# Editing a nanobody against an MftR C-terminal domain-containing protein

The target is an MftR C-terminal domain-containing protein from Micrococcales.

Target sequence: MGSPVPQEVSDELKRVVERWQQLPLDHALSRMPLAREVVQALADRVSGSRGRSHTEVPDLGPAVVMDQLTVMVHDVFVTEPDADPTDVVTALSGIRKGL

Starting nanobody, numbered sequentially along the chain: QVQLQESGGGLVQAGGSLRLSCAASGRDFELYVMGWYRQAPGKEREFVATILLVGSTYYADSVKGRFTISRDNAKNTVYLQMNSLKPEDTAVYYCAADDGRILFSPNFPLPEPDYWGQGTQVTVSS

This is the structural model for those sequences.
């Protein structure tokens, strides 16, 4: 098996990224808390599964947050290969619907 | 681990164009931050351009408007299109890569990528 990310997660991630990249800068800035909350939740999930303490994801602005999201989605399924994709798809859809 | 190999360098007249390619081998190319650096004789190696995972790009002031970085994840390749070349662009050009997890470092942006190619010579004659 190549990528650890299930297809339905990959598809929703692509939709989120594409919508984000079309936003005017002011709109993207206003939605940063929504995106950052999901990135942080996924990062906390990965850290917890690895037995590590919480680390706050740095705020590097709207040009970087989708790259951070992409890495964290990948890492969830690396650390939890049998995870049900539904929770992650729901979180990603939550971002997309708020844009 | 990723291995990088540059190509496309050569001799070109001022005002001309060249396109550099960097072929990456290894897994998960799409999760790497990719970049180009250059080193002219007697000078420190300097940043030229970088492209993030989903396509945001950044350039040194000296090349803005003339150079374009791009990536093709299906081919595991990053490119540097160099237009309006000047003698001052003469240098060895290096492809470089960092794991996307660098975007979670409190020290980002770090100036030194972890992975480097061997370099390709670009010479711009008057």
């Amino acid at each position: 098996m190549g990528s650890p990310v299930p297809q339905e997660v990959s598809d929703e991630l692509k939709r989120v990224v594409e919508r984000w990249q079309q936003l005017p800068l002011d709109h993207a800035l206003s939605r940063m808390p929504l995106a950052r909350e999901v990135v942080q939740a996924l990062a906390d999930r990965v850290s917890g599964s690895r037995g590590r303490s919480h680390t706050e994801v740095p705020d590097l602005g709207p040009a970087v947050v989708m790259d951070q999201l992409t890495v964290m989605v990948h890492d969830v399924f690396v650390t939890e290969p049998d995870a049900d994709p539904t929770d992650v798809v729901t979180a990603l859809s939550g971002i997309r619907k708020g844009l | 681990q990723v291995q990088l190999q540059e190509s496309g360098g050569g001799l070109v007249q001022a005002g001309g164009s060249l396109r550099l390619s960097c072929a990456a081998s290894g897994r998960d190319f799409e999760l790497y931050v990719m970049g180009w650096y250059r080193q002219a004789p007697g000078k420190e190696r300097e940043f030229v351009a970088t492209i993030l995972l989903v396509g945001s790009t950044y350039y040194a002031d000296s090349v803005k408007g003339r150079f374009t970085i791009s990536r093709d994840n299906a081919k595991n390749t990053v490119y540097l299109q160099m237009n309006s070349l000047k003698p001052e662009d003469t240098a060895v050009y290096y492809c470089a890569a960092d794991d996307g997890r660098i975007l979670f470092s409190p020290n980002f942006p770090l100036p030194e990528p972890d992975y480097w190619g061997q370099g390709t010579q670009v010479t711009v004659s008057s």

All structures and changes in binding described here are computed, not measured.

## Trial 1: L31V/G100E

L31V/G100E lowers predicted affinity relative to the starting design, which remains the template. In CDR1, V31 keeps leucine's contact with target H74 and adds target V71. In CDR3, E100 rests on target V71, which glycine only grazes, but puts a negative charge near target D75. Binder R101 loses its salt bridge to that aspartate. Repulsion may outweigh the new hydrogen bonds from binder D28 and E30, though the edits are not tested separately.

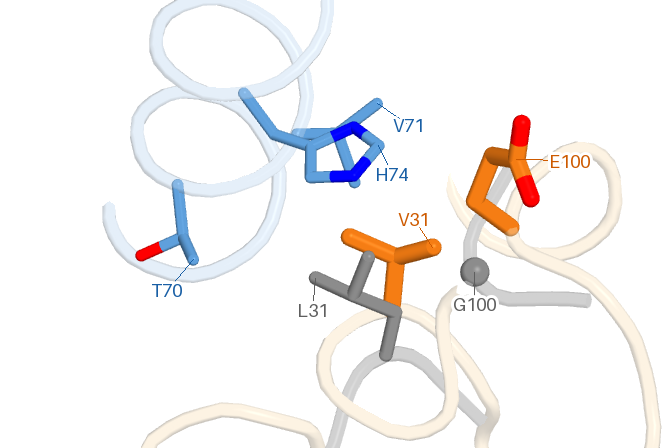
L31V/G100E beside target T70, V71 and H74, with old side chains gray, new ones orange and target residues blue. Only one of the repeated predictions is pictured each time, with dashes for its possible hydrogen bonds; the text counts only contacts that most of the models share.

## Trial 2: V54S

With V54S in CDR2, predicted affinity is lower. Serine retains the backbone hydrogen bonds to target Q21 and D67 and adds its own to D67, but gives up valine's packing against target V17. Binder S56 also loses its bond to target A63. Nonpolar contact seems worth more here than an extra polar bond.

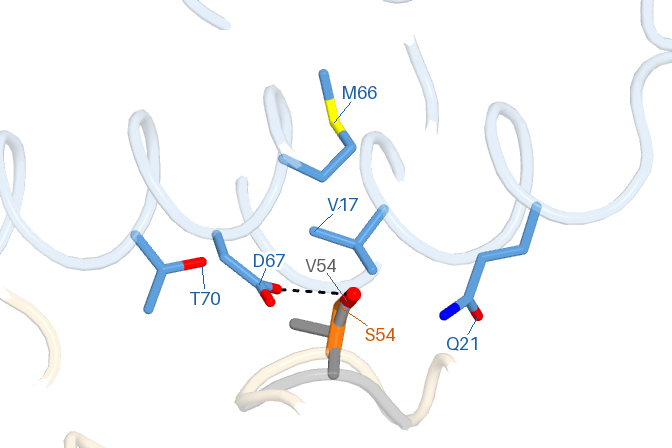
V54S with target V17, Q21, M66, D67 and T70.

## Trial 3: Y58H

Y58H leaves predicted affinity about the same and is not kept. This CDR2 tyrosine only brushes target A63 and V64, and histidine makes no lasting contact, so there appears to be little to lose.

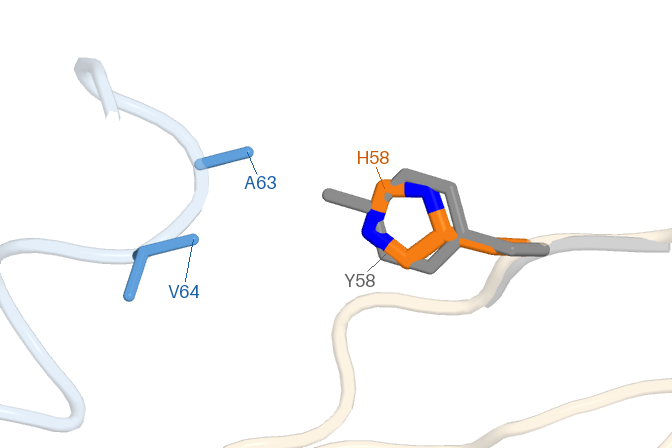
Y58H near target A63 and V64.

## Trial 4: D28L/R101T

Predicted affinity is lower for D28L/R101T. Binder position 28 stays at the fringe, near target H74. In CDR3, threonine lacks arginine's reach and charge, and both the packing on target V71 and the salt bridge to target D75 disappear. That loss is a plausible cause, although D28L may contribute.

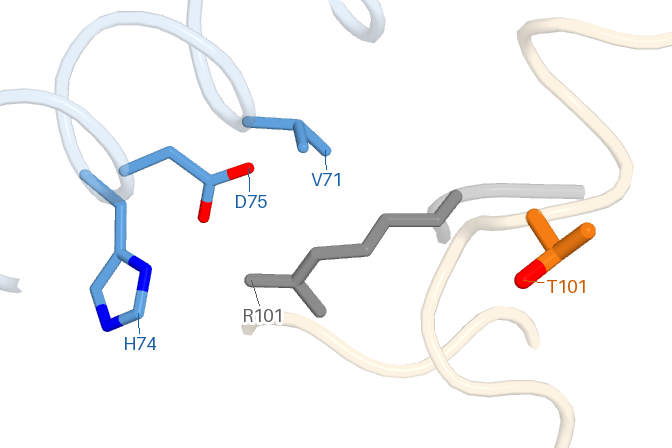
R101T with target V71, H74 and D75.

## Trial 5: L52G/V54F

L52G/V54F gives far lower predicted affinity. In the template, binder L52 lies against target D67 and binder V54 against target V17. The variant cannot be placed reliably, so its contacts are unknown. Removing one side chain while enlarging another nearby may spoil the fit of CDR2.

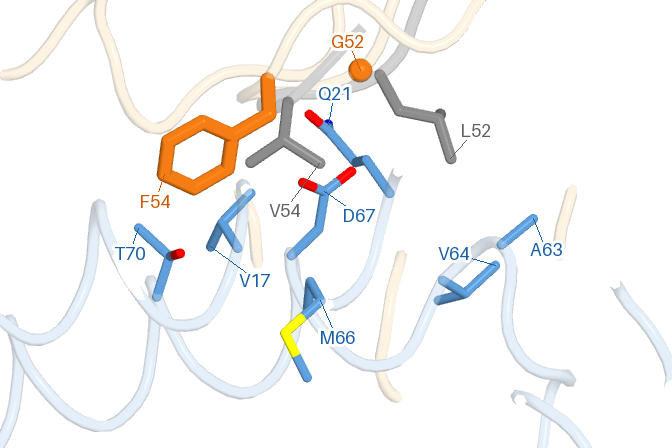
L52G/V54F with target residues including V17, M66 and D67.

## Trial 6: V54L

Predicted affinity is higher with V54L, and this variant becomes the template. Leucine keeps the contact with target V17 and extends to target M66 and D67, while its backbone still bonds to D67. The longer nonpolar side chain probably fills this helical surface better, enough to offset binder R101 slipping off target V71.

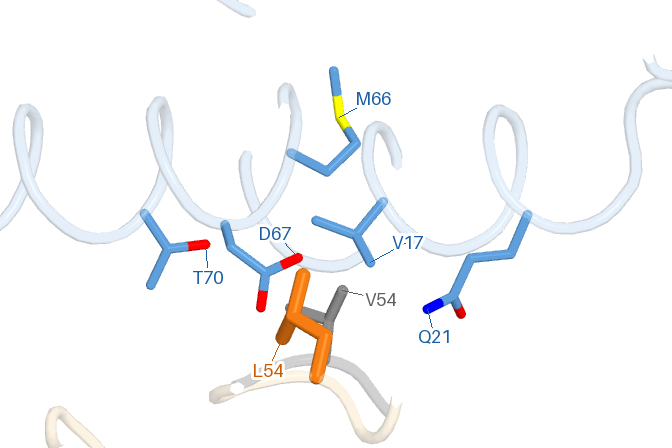
V54L among target V17, Q21, M66, D67 and T70.

## Trial 7: L103Q

L103Q sharply lowers predicted affinity. The template's L103, in CDR3, sits against target V64 and D67, and its backbone bonds to target Q68. With glutamine, no dependable binding geometry emerges. A polar amide is presumably a poor substitute for leucine's hydrocarbon surface.

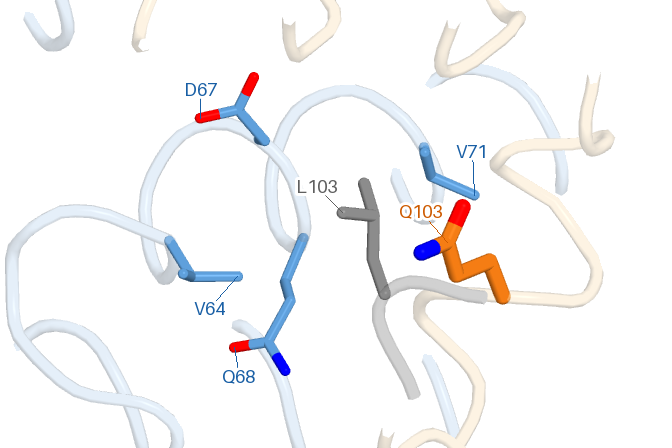
L103Q, laid onto the template's pose, with target V64, D67, Q68 and V71.

## Trial 8: S56N

After S56N, predicted affinity is essentially unchanged, and the template keeps serine. Asparagine hydrogen-bonds to the backbone of target A63, which serine only skims in this comparison. Serine makes that bond in the starting design, however, so the two may be roughly interchangeable.

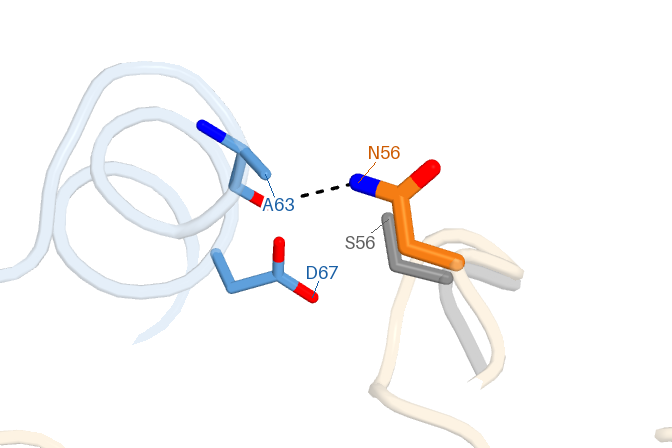
S56N beside target A63 and D67.

## Trial 9: L103N

Predicted affinity is much lower with L103N. As with glutamine, the modelled complex is too uncertain to show what replaces leucine's packing on target V64 and D67. Amides of different lengths fare alike, which suggests that polarity is the problem.

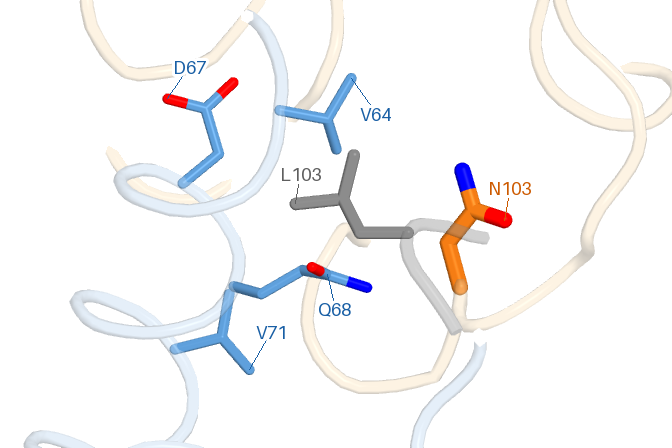
L103N with target V64, D67, Q68 and V71.

## Trial 10: G100F

G100F makes predicted affinity far lower. Where glycine scarcely meets target V71, the ring presses against target D67, Q68 and V71. Meanwhile binder L103 loses its packing on target V64 and D67, and binder L53 its backbone bond to D67. The added bulk seems to displace more valuable interactions. Together with the glutamate in trial 1, this suggests there is little room here.

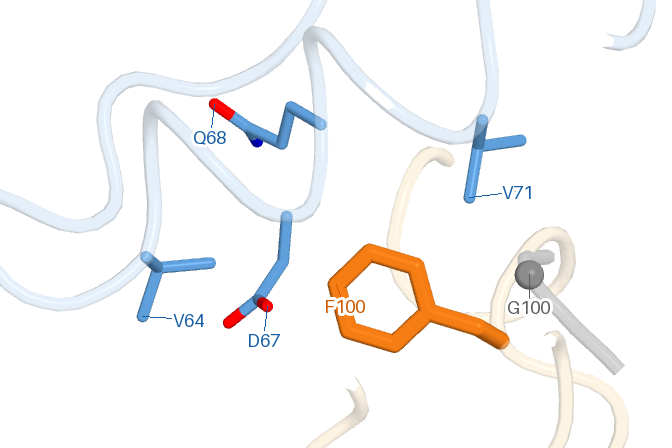
G100F with target V64, D67, Q68 and V71.

## Trial 11: S105P/F108L

For S105P/F108L, predicted affinity is much lower. In the template, binder S105 lies loosely by target P58 and L60, and binder F108 rests on target L60. The variant has no trustworthy placement. Proline could distort CDR3, or leucine could cover the target loop less well than the ring, and this trial cannot distinguish the two.

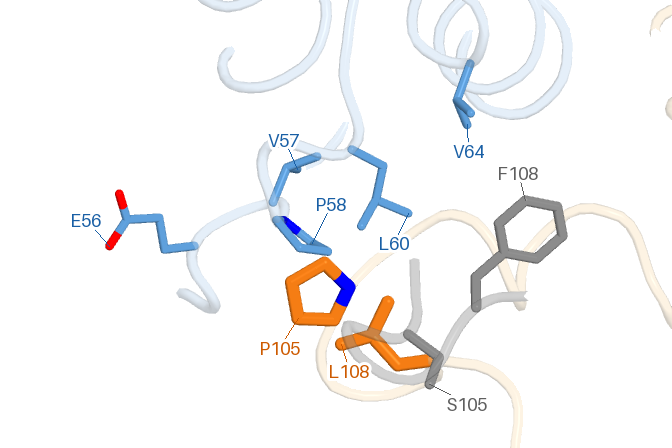
S105P/F108L, laid onto the template's pose, with target E56, V57, P58, L60 and V64.

## Trial 12: P109L/P111V

P109L/P111V yields higher predicted affinity, and both edits enter the template. Neither CDR3 position holds a contact with the target before or after. Target V64 does change partners, from binder L103 to binder F108. Replacing the prolines may let the loop settle differently, but the contacts do not establish why the pair helps or which edit matters.

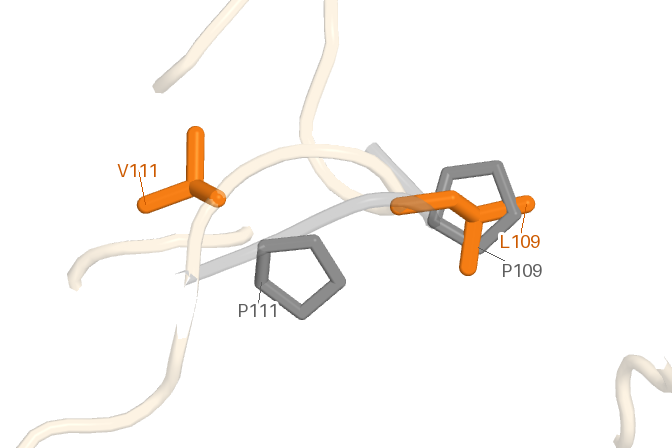
P109L/P111V, with no target residue close enough to draw.

## Trial 13: F104A

Predicted affinity falls far lower with F104A. The phenylalanine spans target V57, Q68, V71 and M72, whereas alanine only grazes target P58. Binder L54 also loses a backbone bond to target Q21, and binder F108 its contact with target V64. The ring likely anchors CDR3 in a largely hydrophobic patch that a methyl group cannot fill.

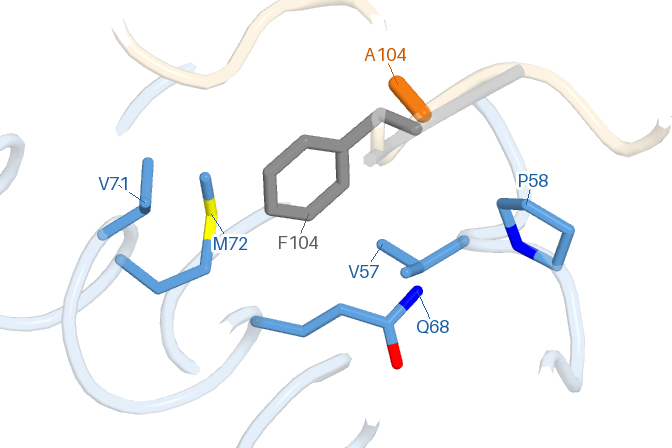
F104A with target V57, P58, Q68, V71 and M72.

## Trial 14: D98L

With D98L, predicted affinity is higher, and the edit joins the template. Neither side chain at this position, near the base of CDR3, engages the target, but binder L103 regains its packing on target V64. The benefit may be indirect, through loop shape or less negative charge near an acidic site. The contacts leave this open.

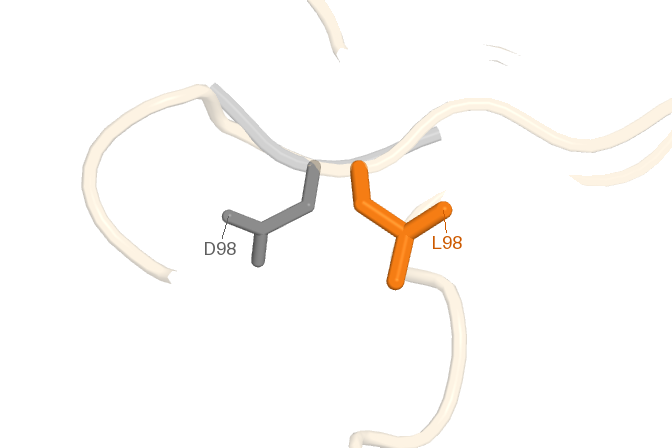
D98L, with no target residue near enough to show.

## Trial 15: L52G/S105L

L52G/S105L results in much lower predicted affinity. Glycine all but loses leucine's contact with target D67, while binder position 105 remains marginal beside target P58 and L60. New packing by binder S56 and R101 does not compensate. Both variants carrying L52G fare badly, which hints that this leucine supports CDR2, though neither isolates it.

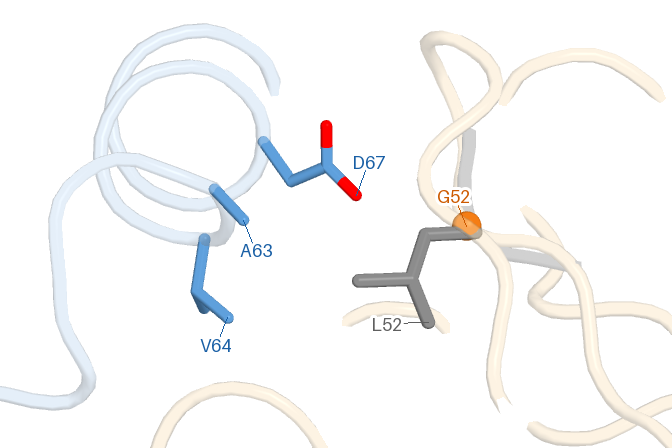
L52G near target A63, V64 and D67.

## Trial 16: L53K/L54F

Predicted affinity is far lower after L53K/L54F, so the template stands. Binder K53 keeps the backbone bond to target D67 but loses leucine's packing on target D67 and T70. Binder F54 retains leucine's contacts and adds target T70, while binder F108 leaves target V64. Lost nonpolar packing, crowding by the ring, or both could be responsible.

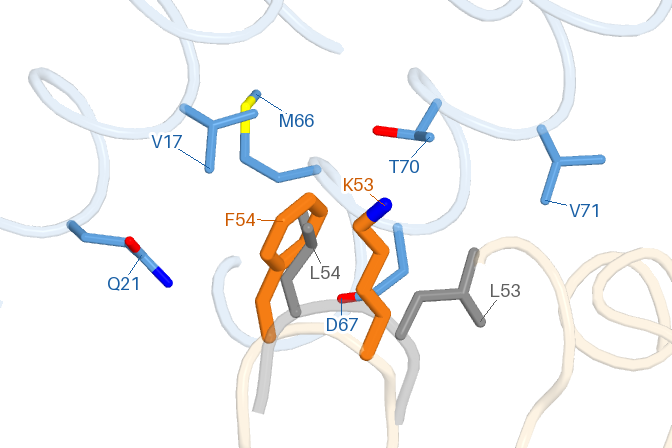
L53K/L54F with target V17, Q21, M66, D67, T70 and V71.

## Final design: V54L/D98L/P109L/P111V

The best design is the template from trial 14. Its predicted affinity is far higher than that of the starting nanobody, and its interface is modelled with confidence.

Final sequence: QVQLQESGGGLVQAGGSLRLSCAASGRDFELYVMGWYRQAPGKEREFVATILLLGSTYYADSVKGRFTISRDNAKNTVYLQMNSLKPEDTAVYYCAALDGRILFSPNFLLVEPDYWGQGTQVTVSS

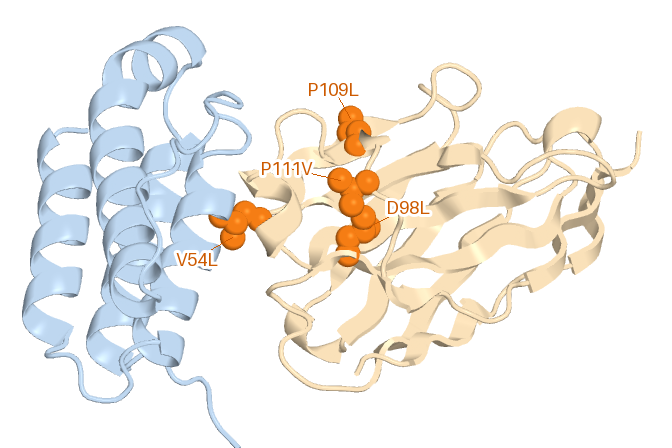
The final complex, with the target pale blue, the binder pale orange and side chains that differ from the start as orange spheres.

## What this target wants from a binder

The predictions favor nonpolar packing around the target helix that carries D67, Q68 and V71, supported by hydrogen bonds from the binder's backbone. In CDR2, they favor leucines at 52, 53 and 54, all against target D67. The evidence is clearest at binder position 54, where leucine reaches target V17 and M66 and outperforms valine, which in turn outperforms serine.

In CDR3, they favor a hydrophobic L103 against target V64 and D67, and a large ring at 104 across target V57, V71 and M72. Binder F108 covers target L60 and V64, though its contribution is not isolated. Away from the contact surface, D98L and the pair P109L/P111V also raise predicted affinity, while S56N and Y58H at the rim make little difference.

The predictions disfavor amides at binder position 103, truncation at 104 and bulk at 100. Paired edits also advise caution with a negative charge near target D75, and with L52G, L53K, R101T, S105P or phenylalanine at 54. Added contacts appear to help only when the existing packing core stays in place.